Q: The target is a pectinesterase inhibitor domain-containing protein from rosids: MRSKIFTFLLLSLVFPHYMFHQPLIFVNGDMKLIQETCKNTKYYDLCVSSLKTNATSTKTDTKGLALIMIGVGMANATATSSYLSSQLLSTAPNDPTMKKVLRECADKYGYAANALQDSVQDLATESYDYAYMHVMGASDYPNACRNAFRRYPGLAYPSELARREDGLKHICDVVLGMIDHLGL

The starting nanobody, numbered sequentially, is: QVQLVESGGGLVQAGGSLRLSCAASGSDFIILIMGWYRQAPGKQRELVAVIDRDGKTIYADSVEGRSTISSDNAKNTVYLQLSSLKPEDTAVYYCNAIVRRLGGRRGYAGYWGQGTQVTVSS

Predicted complex (target, then binder):
């Protein structure tokens, strides 16, 4: 079946009549770029599913796909910062240590979102090495949050926060694979 | 491939200073960005500072004003000067490099050194 798509392209050069009767071949190209781009990333299924939720993904190039994934990461980091701020404000235990750590963590996820925003500007200027660095930095800020918890042995690291940490790191790993591909 | 070797760690008194260095070796690469991360016992690794080929620098908040990163591009070497050291600066310090690979599979890659221990006594 795949050879029929390539045969169509060759046949359209020699047999113009086939060119007018094979419209479906041109539609398949839209998902092909998403799939090819995601094959260069550590988390193929996450990459594909994330891009499919944005209708623009079938209408853009590899840089546009990277920008969409960065947007997914920024939304994730911002939502996690908001989650931590809500935990800080809602009747967190009468434990000033937990409130201090939650504040630090909310700041770190805000910094992660800012680093991802910087990578948008880097891609716009084709500064792919800085884009790569800023995405690595965004992935590292959750570690600073986990370190803040570990500073106090009596403080348990919440399972919901661990889930959010993994989510952001996986998104960042997808973006790193996309940027590596772009820098070729 | 790229190998990174850190040096200059050791034991220092609180309030003291230390200079770390990291040399990159290998073939078929261009160093784009070098820098330092650190990992304290029982904690995950965190950013300290980075410098690019043009001398542009970025510092983590925790060390801004107390650190200076510099590079010797001819030697593929980065230096981190830490001052006003605190016990909470105690960690293994890792060199990191973002490179452009020139041979084999071309593209970006990140490499880590083995780490050098910094211990700040109070």
């Amino acid at each position: 079946m795949r050879s029929k798509i390539f045969t169509f392209l060759l046949l359209s050069l020699v047999f113009p009549h086939y060119m007018f009767h094979q419209p479906l071949i041109f539609v398949n190209g839209d998902m092909k770029l998403i799939q090819e781009t995601c094959k260069n990333t550590k988390y193929y299924d996450l990459c594909v599913s994330s891009l499919k939720t944005n209708a623009t993904s079938t209408k853009t190039d590899t840089k546009g796909l990277a920008l969409i994934m960065i947007g997914v990461g920024m939304a994730n980091a911002t939502a996690t910062s908001s989650y931590l701020s809500s935990q800080l404000l809602s009747t967190a235990p009468n434990d000033p240590t937990m409130k201090k750590v939650l504040r630090e963590c909310a700041d770190k996820y805000g910094y992660a979102a800012n680093a991802l925003q910087d990578s948008v500007q880097d891609l716009a200027t084709e500064s792919y090495d800085y884009a790569y660095m800023h995405v690595m930095g965004a992935s590292d800020y959750p570690n600073a949050c986990r370190n803040a918890f570990r500073r106090y042995p009596g403080l348990a690291y919440p399972s919901e926060l661990a889930r959010r940490e993994d989510g952001l790191k996986h998104i960042c790993d997808v973006v790193l694979g996309m940027i590596d591909h772009l820098g070729l | 491939q790229v190998q990174l070797v850190e040096s200059g760690g050791g034991l220092v008194q609180a309030g003291g200073s230390l200079r770390l260095s990291c040399a990159a070796s290998g073939s078929d690469f261009i160093i784009l960005i070098m820098g330092w991360y650190r990992q304290a016992p029982g904690k995950q690794r965190e950013l300290v500072a980075v410098i690019d080929r043009d001398g542009k620098t970025i510092y983590a908040d925790s060390v801004e004003g107390r650190s200076t990163i510099s590079s010797d591009n001819a030697k593929n070497t980065v230096y981190l000067q830490l001052s006003s050291l605190k016990p909470e600066d105690t960690a293994v310090y890792y060199c990191n490099a973002i490179v452009r690979r020139l041979g084999g599979r071309r593209g970006y890659a990140g490499y880590w050194g083995q780490g050098t221990q910094v211990t700040v006594s109070s």

A: All structures and changes in binding discussed here are computed predictions, not measurements.

Q: What happens on swapping the binder's leucine 32 to methionine and aspartate 52 to glycine?

A: This mutant underperforms the starting design in silico. Leu32 in CDR1 originally rests against the target's Asp129, while Asp52 in CDR2 hydrogen-bonds to the target's Tyr130. Glycine cannot supply that side-chain bond, a possible cost, though the mutant has no reliable pose.

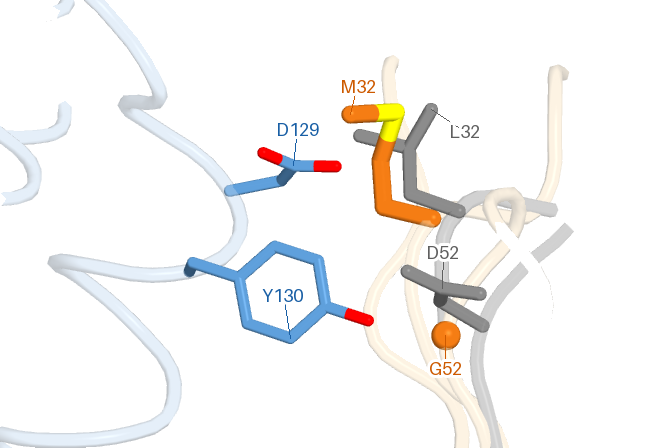
Leucine 32 to methionine and aspartate 52 to glycine are overlaid on the earlier pose, with old side chains gray, new ones orange, and target Asp129 and Tyr130 blue. In every panel, a dashed line is a polar contact in that particular model; some don't hold up in repeat predictions, and the text doesn't count them.

Q: And aspartate 52 to phenylalanine with lysine 56 to tryptophan?

A: The pair is predicted to impair binding severely. Both original CDR2 residues lie against the target's Tyr130. Large aromatics might crowd it, but their placement is uncertain.

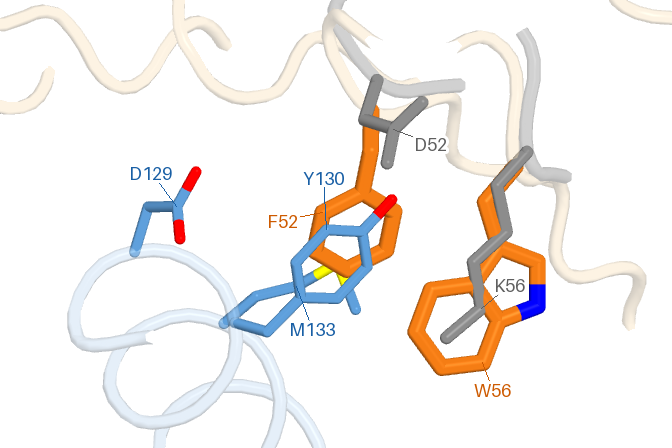
Aspartate 52 to phenylalanine and lysine 56 to tryptophan are overlaid on the earlier pose beside target Asp129, Tyr130 and Met133.

Q: What about isoleucine 58 to histidine and isoleucine 98 to tyrosine?

A: In silico, this underperforms badly. Ile58 in CDR2 grazes target Met133 and His134, and Ile98 in CDR3 nestles against target Tyr132 and Met136. The new contacts are unresolved, but this largely hydrophobic helical surface may suit aliphatic side chains better than polar rings.

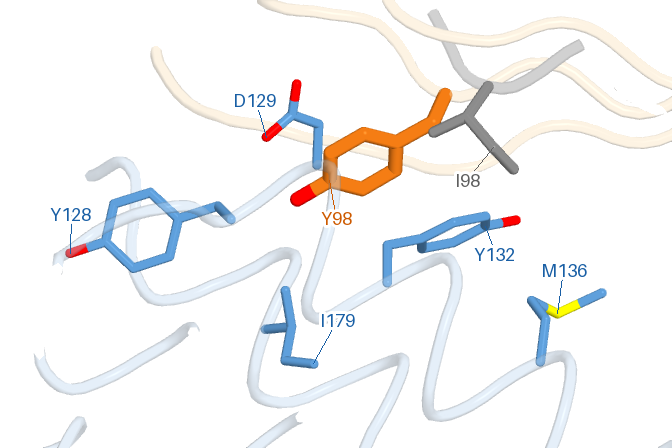
Isoleucine 98 to tyrosine appears with target residues including Tyr132 and Met136.

Q: How does leucine 32 to phenylalanine fare with asparagine 96 to aspartate?

A: Predicted binding is greatly impaired. One swap adds bulk beside target Asp129; the other puts a charge where CDR3 skims target Met136. Either could be unfavorable, and no dependable pose distinguishes them.

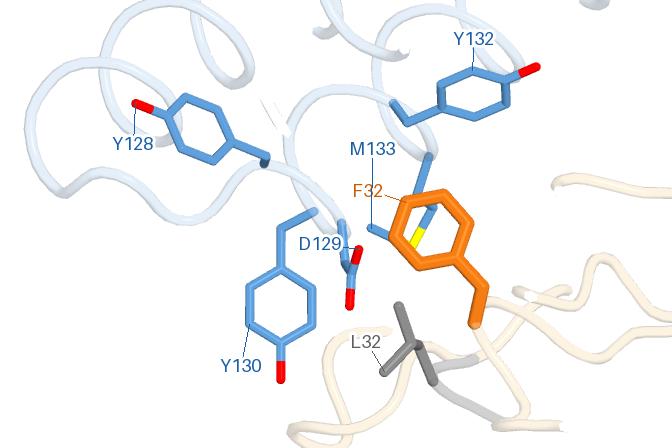
Leucine 32 to phenylalanine is shown with target residues including Asp129 and Tyr130.

Q: Suppose we change isoleucine 58 to alanine and arginine 101 to leucine?

A: That mutant underperforms in silico. Ile58 only brushes the target's helix, and Arg101 in CDR3 only brushes the target's Asp180. With the new arrangement uncertain, these faint contacts explain little.

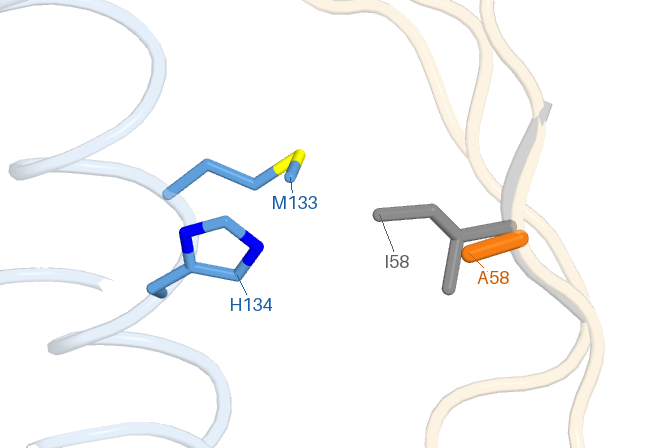
Isoleucine 58 to alanine is overlaid on the earlier pose near target Met133 and His134.

Q: What of isoleucine 33 to valine plus lysine 56 to arginine?

A: Although conservative, these swaps are predicted to impair binding sharply. Ile33 in CDR1 fits against target Asp129, Tyr130 and Met133, and the binder's Lys56 meets the same tyrosine. Exact shape may matter here, though the mutant cannot be placed reliably.

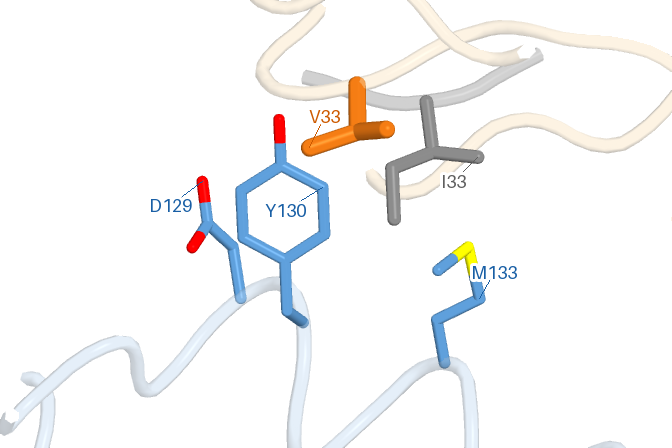
Isoleucine 33 to valine appears beside target Asp129, Tyr130 and Met133.

Q: And leucine 32 to isoleucine with glycine 107 to serine?

A: It underperforms by a wide margin in silico, without a trustworthy pose. Isoleucine moves the side-chain branch beside target Asp129. Serine may restrict the CDR3 backbone where glycine passes lightly over target Asp180 and Leu184.

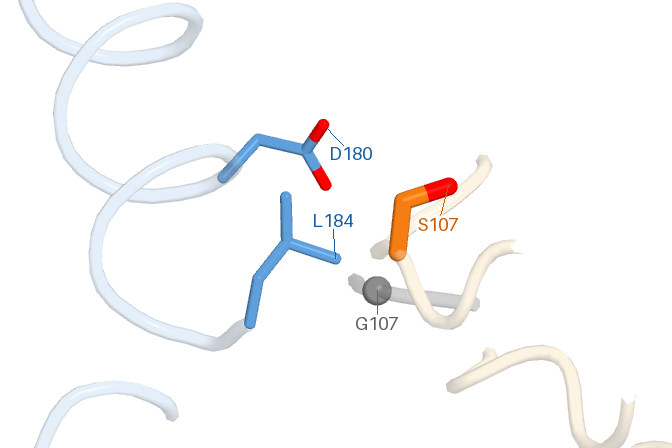
Glycine 107 to serine is shown near target Asp180 and Leu184.

Q: How about isoleucine 33 to methionine and isoleucine 58 to valine?

A: These are predicted to impair binding heavily. Both keep hydrophobic character near target Met133, which suggests that hydrophobicity alone is insufficient. Where the new side chains settle is unclear.

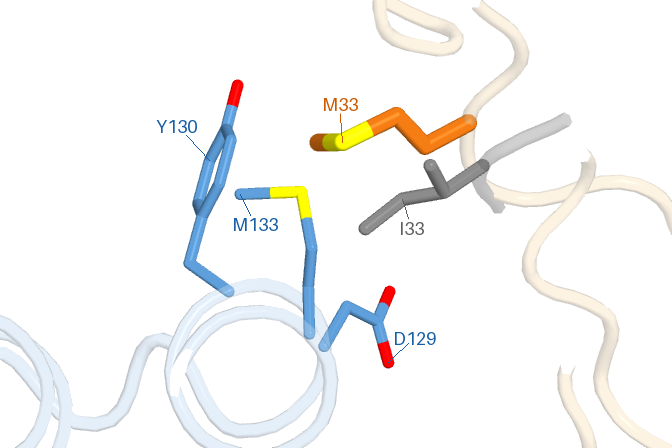
Isoleucine 33 to methionine is drawn with target Asp129, Tyr130 and Met133.

Q: What comes of leucine 32 to methionine with isoleucine 33 to alanine?

A: The mutant greatly underperforms in silico, so the starting design remains the current lead. Alanine probably gives up much of isoleucine's contact with target Asp129, Tyr130 and Met133, although no firm pose confirms this.

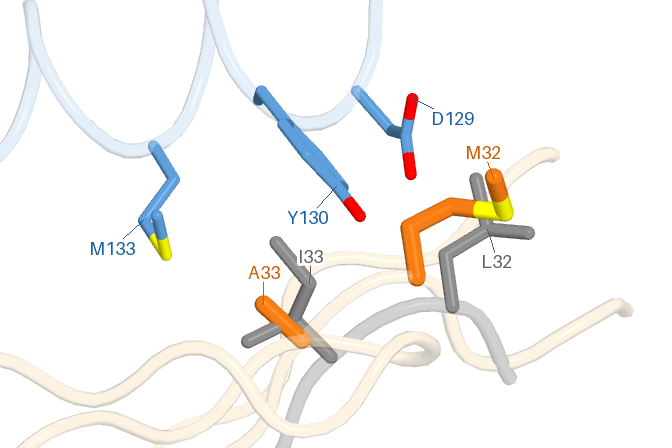
Leucine 32 to methionine and isoleucine 33 to alanine appear beside target Asp129, Tyr130 and Met133.

Q: In CDR3, what about arginine 100 to isoleucine and arginine 105 to glutamine?

A: This outperforms the starting design in silico and becomes the current lead. Arg100's hydrogen bond to the backbone of target Gly183 goes, as does Arg105's salt bridge to target Asp180. Ile100 and Gln105 merely graze target Leu184 and Asn40, respectively.

The pose shifts, however. The binder's Tyr108 gains a backbone-to-backbone hydrogen bond with target Asp180 and contact with target Leu184, while some packing is lost, including binder Leu32 against target Asp129. The reseating may explain the gain.

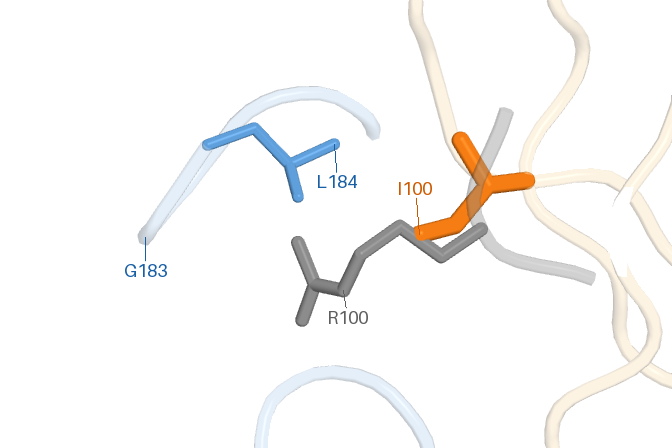
Arginine 100 to isoleucine is shown with target Gly183 and Leu184.

Q: What follows from glutamine 105 to arginine and tyrosine 108 to arginine?

A: They are predicted to improve binding, and both join Ile100 in the current lead. Restored Arg105 regains its salt bridge to target Asp180 and hydrogen-bonds to target Asn40. Arg108 keeps tyrosine's packing partners while adding a salt bridge to target Asp129 and hydrogen bonds to the target backbone at Ile179 and Asp180. The binder's Leu32 also recovers its contact. Positive charge plausibly suits this acidic patch, but neither swap can take sole credit.

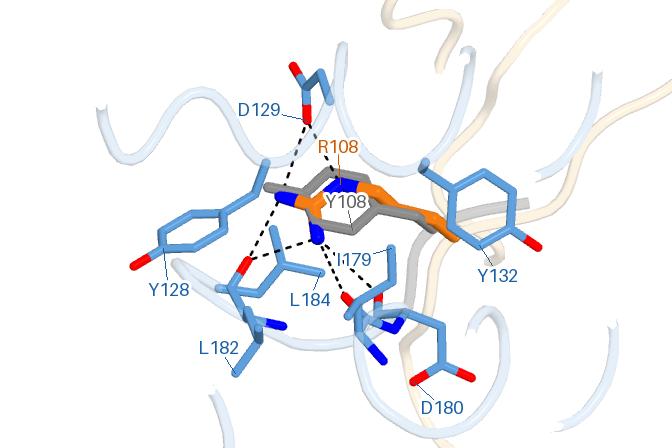
Tyrosine 108 to arginine appears among target residues including Asp129, Tyr132, Ile179 and Asp180.

Q: And isoleucine 33 to threonine with glycine 107 to serine?

A: This falls far short of the current lead in silico. Ile33 rests on target Asp129 and Tyr130, whereas the smaller, polar Thr33 only skims target Met133. Ser107 stays peripheral, and the binder's Lys43, Arg45 and Arg105 lose hydrogen bonds. Poorer CDR1 packing may loosen the wider interface.

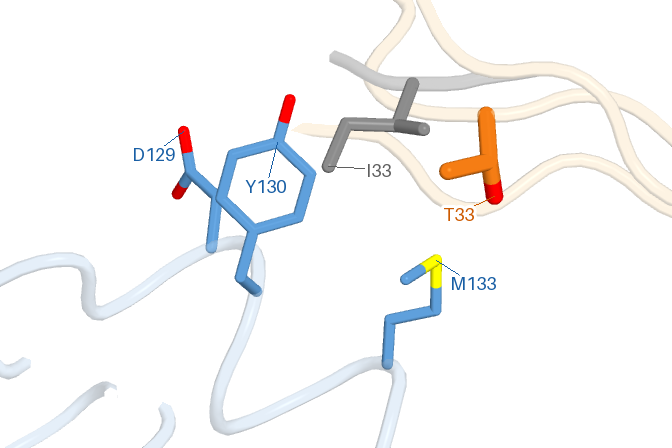
Isoleucine 33 to threonine is drawn beside target Asp129, Tyr130 and Met133.

Q: How do arginine 108 to isoleucine and alanine 109 to isoleucine fare?

A: They are predicted to impair binding drastically. Ala109 hardly reaches target Tyr132, but Arg108 makes a salt bridge and side-chain hydrogen bonds that isoleucine cannot. Their loss is a likely cause, though the new geometry is undetermined.

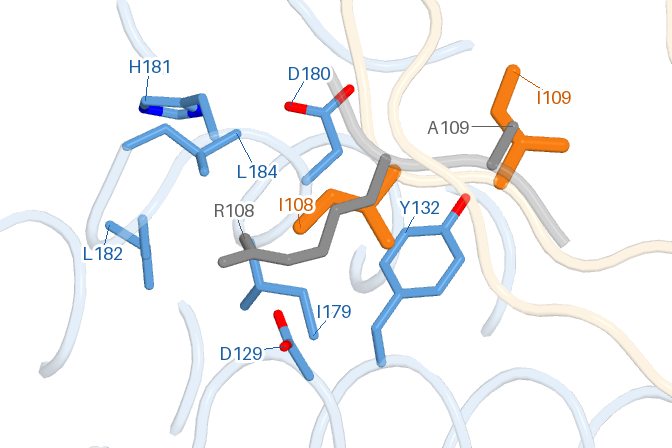
Arginine 108 to isoleucine and alanine 109 to isoleucine are overlaid on the earlier pose near target Asp129, Tyr132 and Asp180.

Q: What about aspartate 52 to lysine with arginine 108 to threonine?

A: In silico, the mutant underperforms severely and has no settled pose. Lysine reverses the charge of a residue that hydrogen-bonds to target Tyr130. Threonine is neutral and probably too short to span target Asp129 and the backbone around target Asp180.

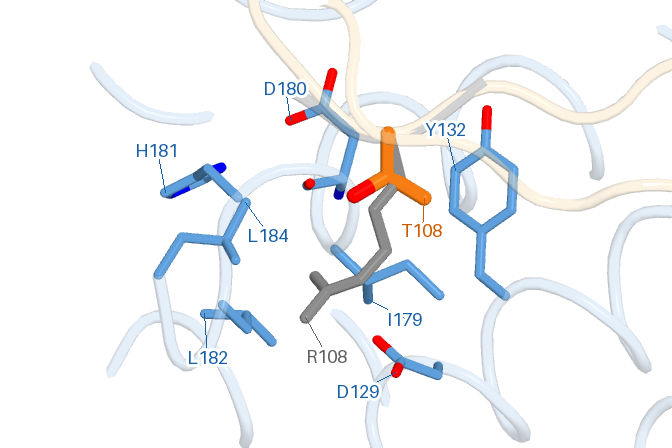
Arginine 108 to threonine is overlaid on the earlier pose near target Asp129, Tyr132 and Asp180.

Q: And valine 99 to threonine with glycine 104 to valine?

A: This pair is predicted to improve binding greatly, and both swaps enter the current lead. Neither CDR3 position has a stable target contact before or after. The pose shifts: binder Ile33 trades target Tyr130 for Tyr132 and Met133, and framework Gly42 gains a backbone hydrogen bond to target Arg150, while its neighbors Lys43 and Gln44 lose contacts. The swaps may reshape or stiffen the loop, but direct contacts do not explain the gain.

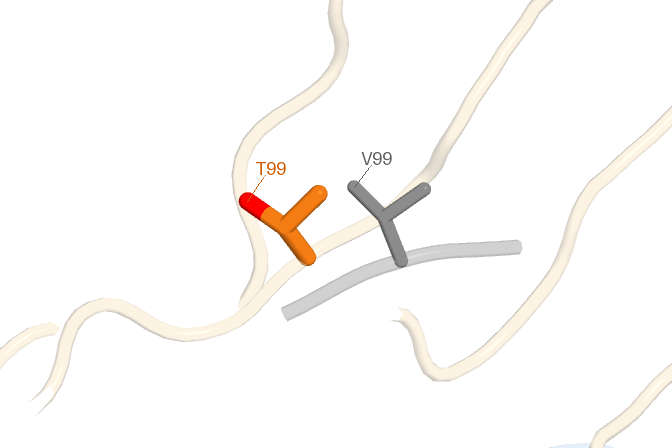
Valine 99 to threonine is shown with no target residue close enough to draw.

Q: What happens with arginine 106 to histidine and arginine 108 to lysine?

A: The mutant strongly underperforms in silico, and its contacts are uncertain. Arg106 only brushes target His181 and Leu184. Lys108 keeps the charge but lacks arginine's broad guanidinium group, which may be needed to engage target Asp129 and the target backbone together.

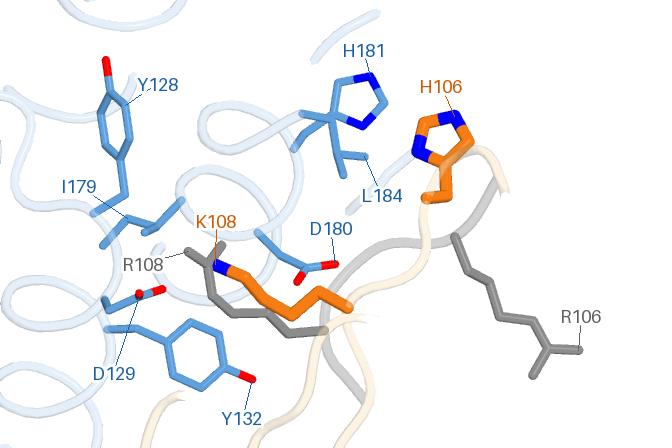
Arginine 106 to histidine and arginine 108 to lysine appear with target residues including Asp129, Asp180, His181 and Leu184.

Q: How about isoleucine 58 to leucine and isoleucine 100 to leucine?

A: Predicted binding is sharply impaired. In the current lead, Ile58 sits against target Tyr130, Met133 and His134; Leu58 has no lasting contact. Leu100 preserves the contact with target Leu184, although binder Gly107 loses its backbone hydrogen bond to target His181. Branching at position 58 may matter, but the effects are not separated.

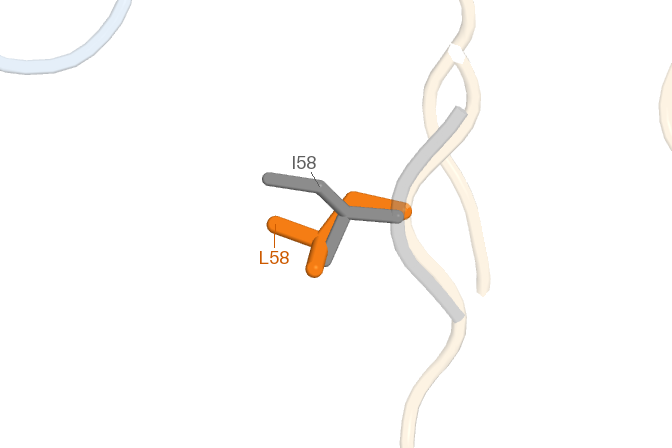
Isoleucine 58 to leucine is shown with the old binder overlaid on the new pose and no target residue close enough to draw.

Q: And aspartate 52 to leucine with isoleucine 100 to aspartate?

A: It underperforms by a large margin in silico. Asp52 now lies against target Met133, and Ile100 against target Leu184. A charge beside that leucine could be costly, as could losing polarity at position 52, but there is no reliable pose to check.

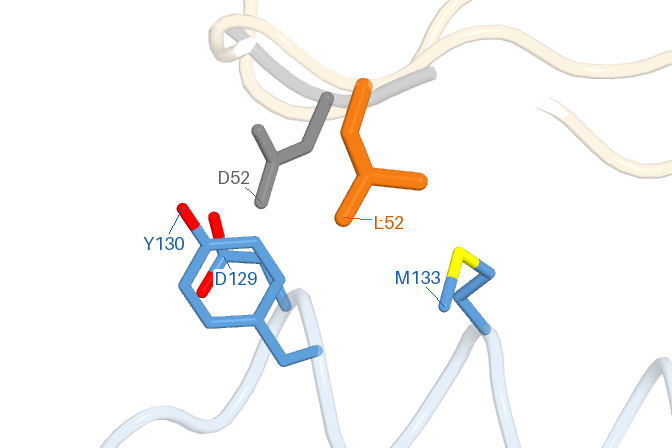
Aspartate 52 to leucine appears beside target Asp129, Tyr130 and Met133.

Q: Which design comes out best overall?

A: The current lead, which far outperforms the start in silico and has a confidently predicted interface. It carries valine 99 to threonine, arginine 100 to isoleucine, glycine 104 to valine and tyrosine 108 to arginine: QVQLVESGGGLVQAGGSLRLSCAASGSDFIILIMGWYRQAPGKQRELVAVIDRDGKTIYADSVEGRSTISSDNAKNTVYLQLSSLKPEDTAVYYCNAITIRLGVRRGRAGYWGQGTQVTVSS

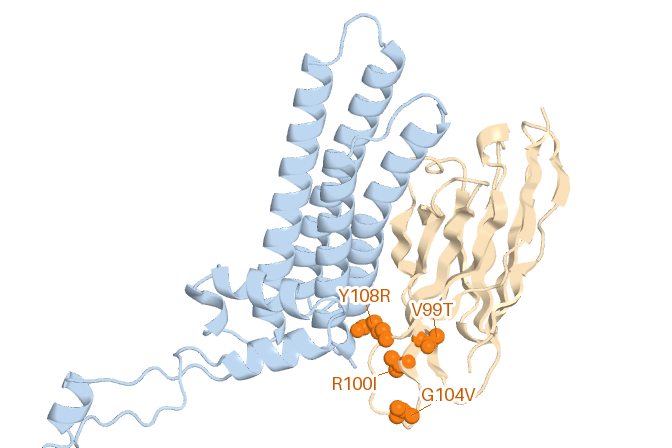
The whole final complex shows the target in pale blue, the binder in pale orange, and side chains that differ from the start as orange spheres.

Q: So what does this target want from a binder?

A: The predictions favor arginine at binder position 108, pairing with target Asp129, resting on Tyr132 and bonding to the backbone of Ile179, Asp180 and Leu182. They favor isoleucines at binder positions 33, 58 and 98 along the target helix from Tyr130 to Met136, and a hydrophobic residue at 100 beside target Leu184. The binder's Leu32, Val50, Asp52 and Lys56 complete the helical contact, while framework residues 42 to 45, 47 and 61 add largely polar contacts. Its Thr99 and Val104 are favored together, perhaps through loop shape.

The predictions argue against replacing Arg108, even with lysine, reshaping Ile33 or Ile58, or adding aromatic bulk at binder positions 32, 52, 56 or 98. Because every mutant pairs two swaps, each preference for a single position remains an inference.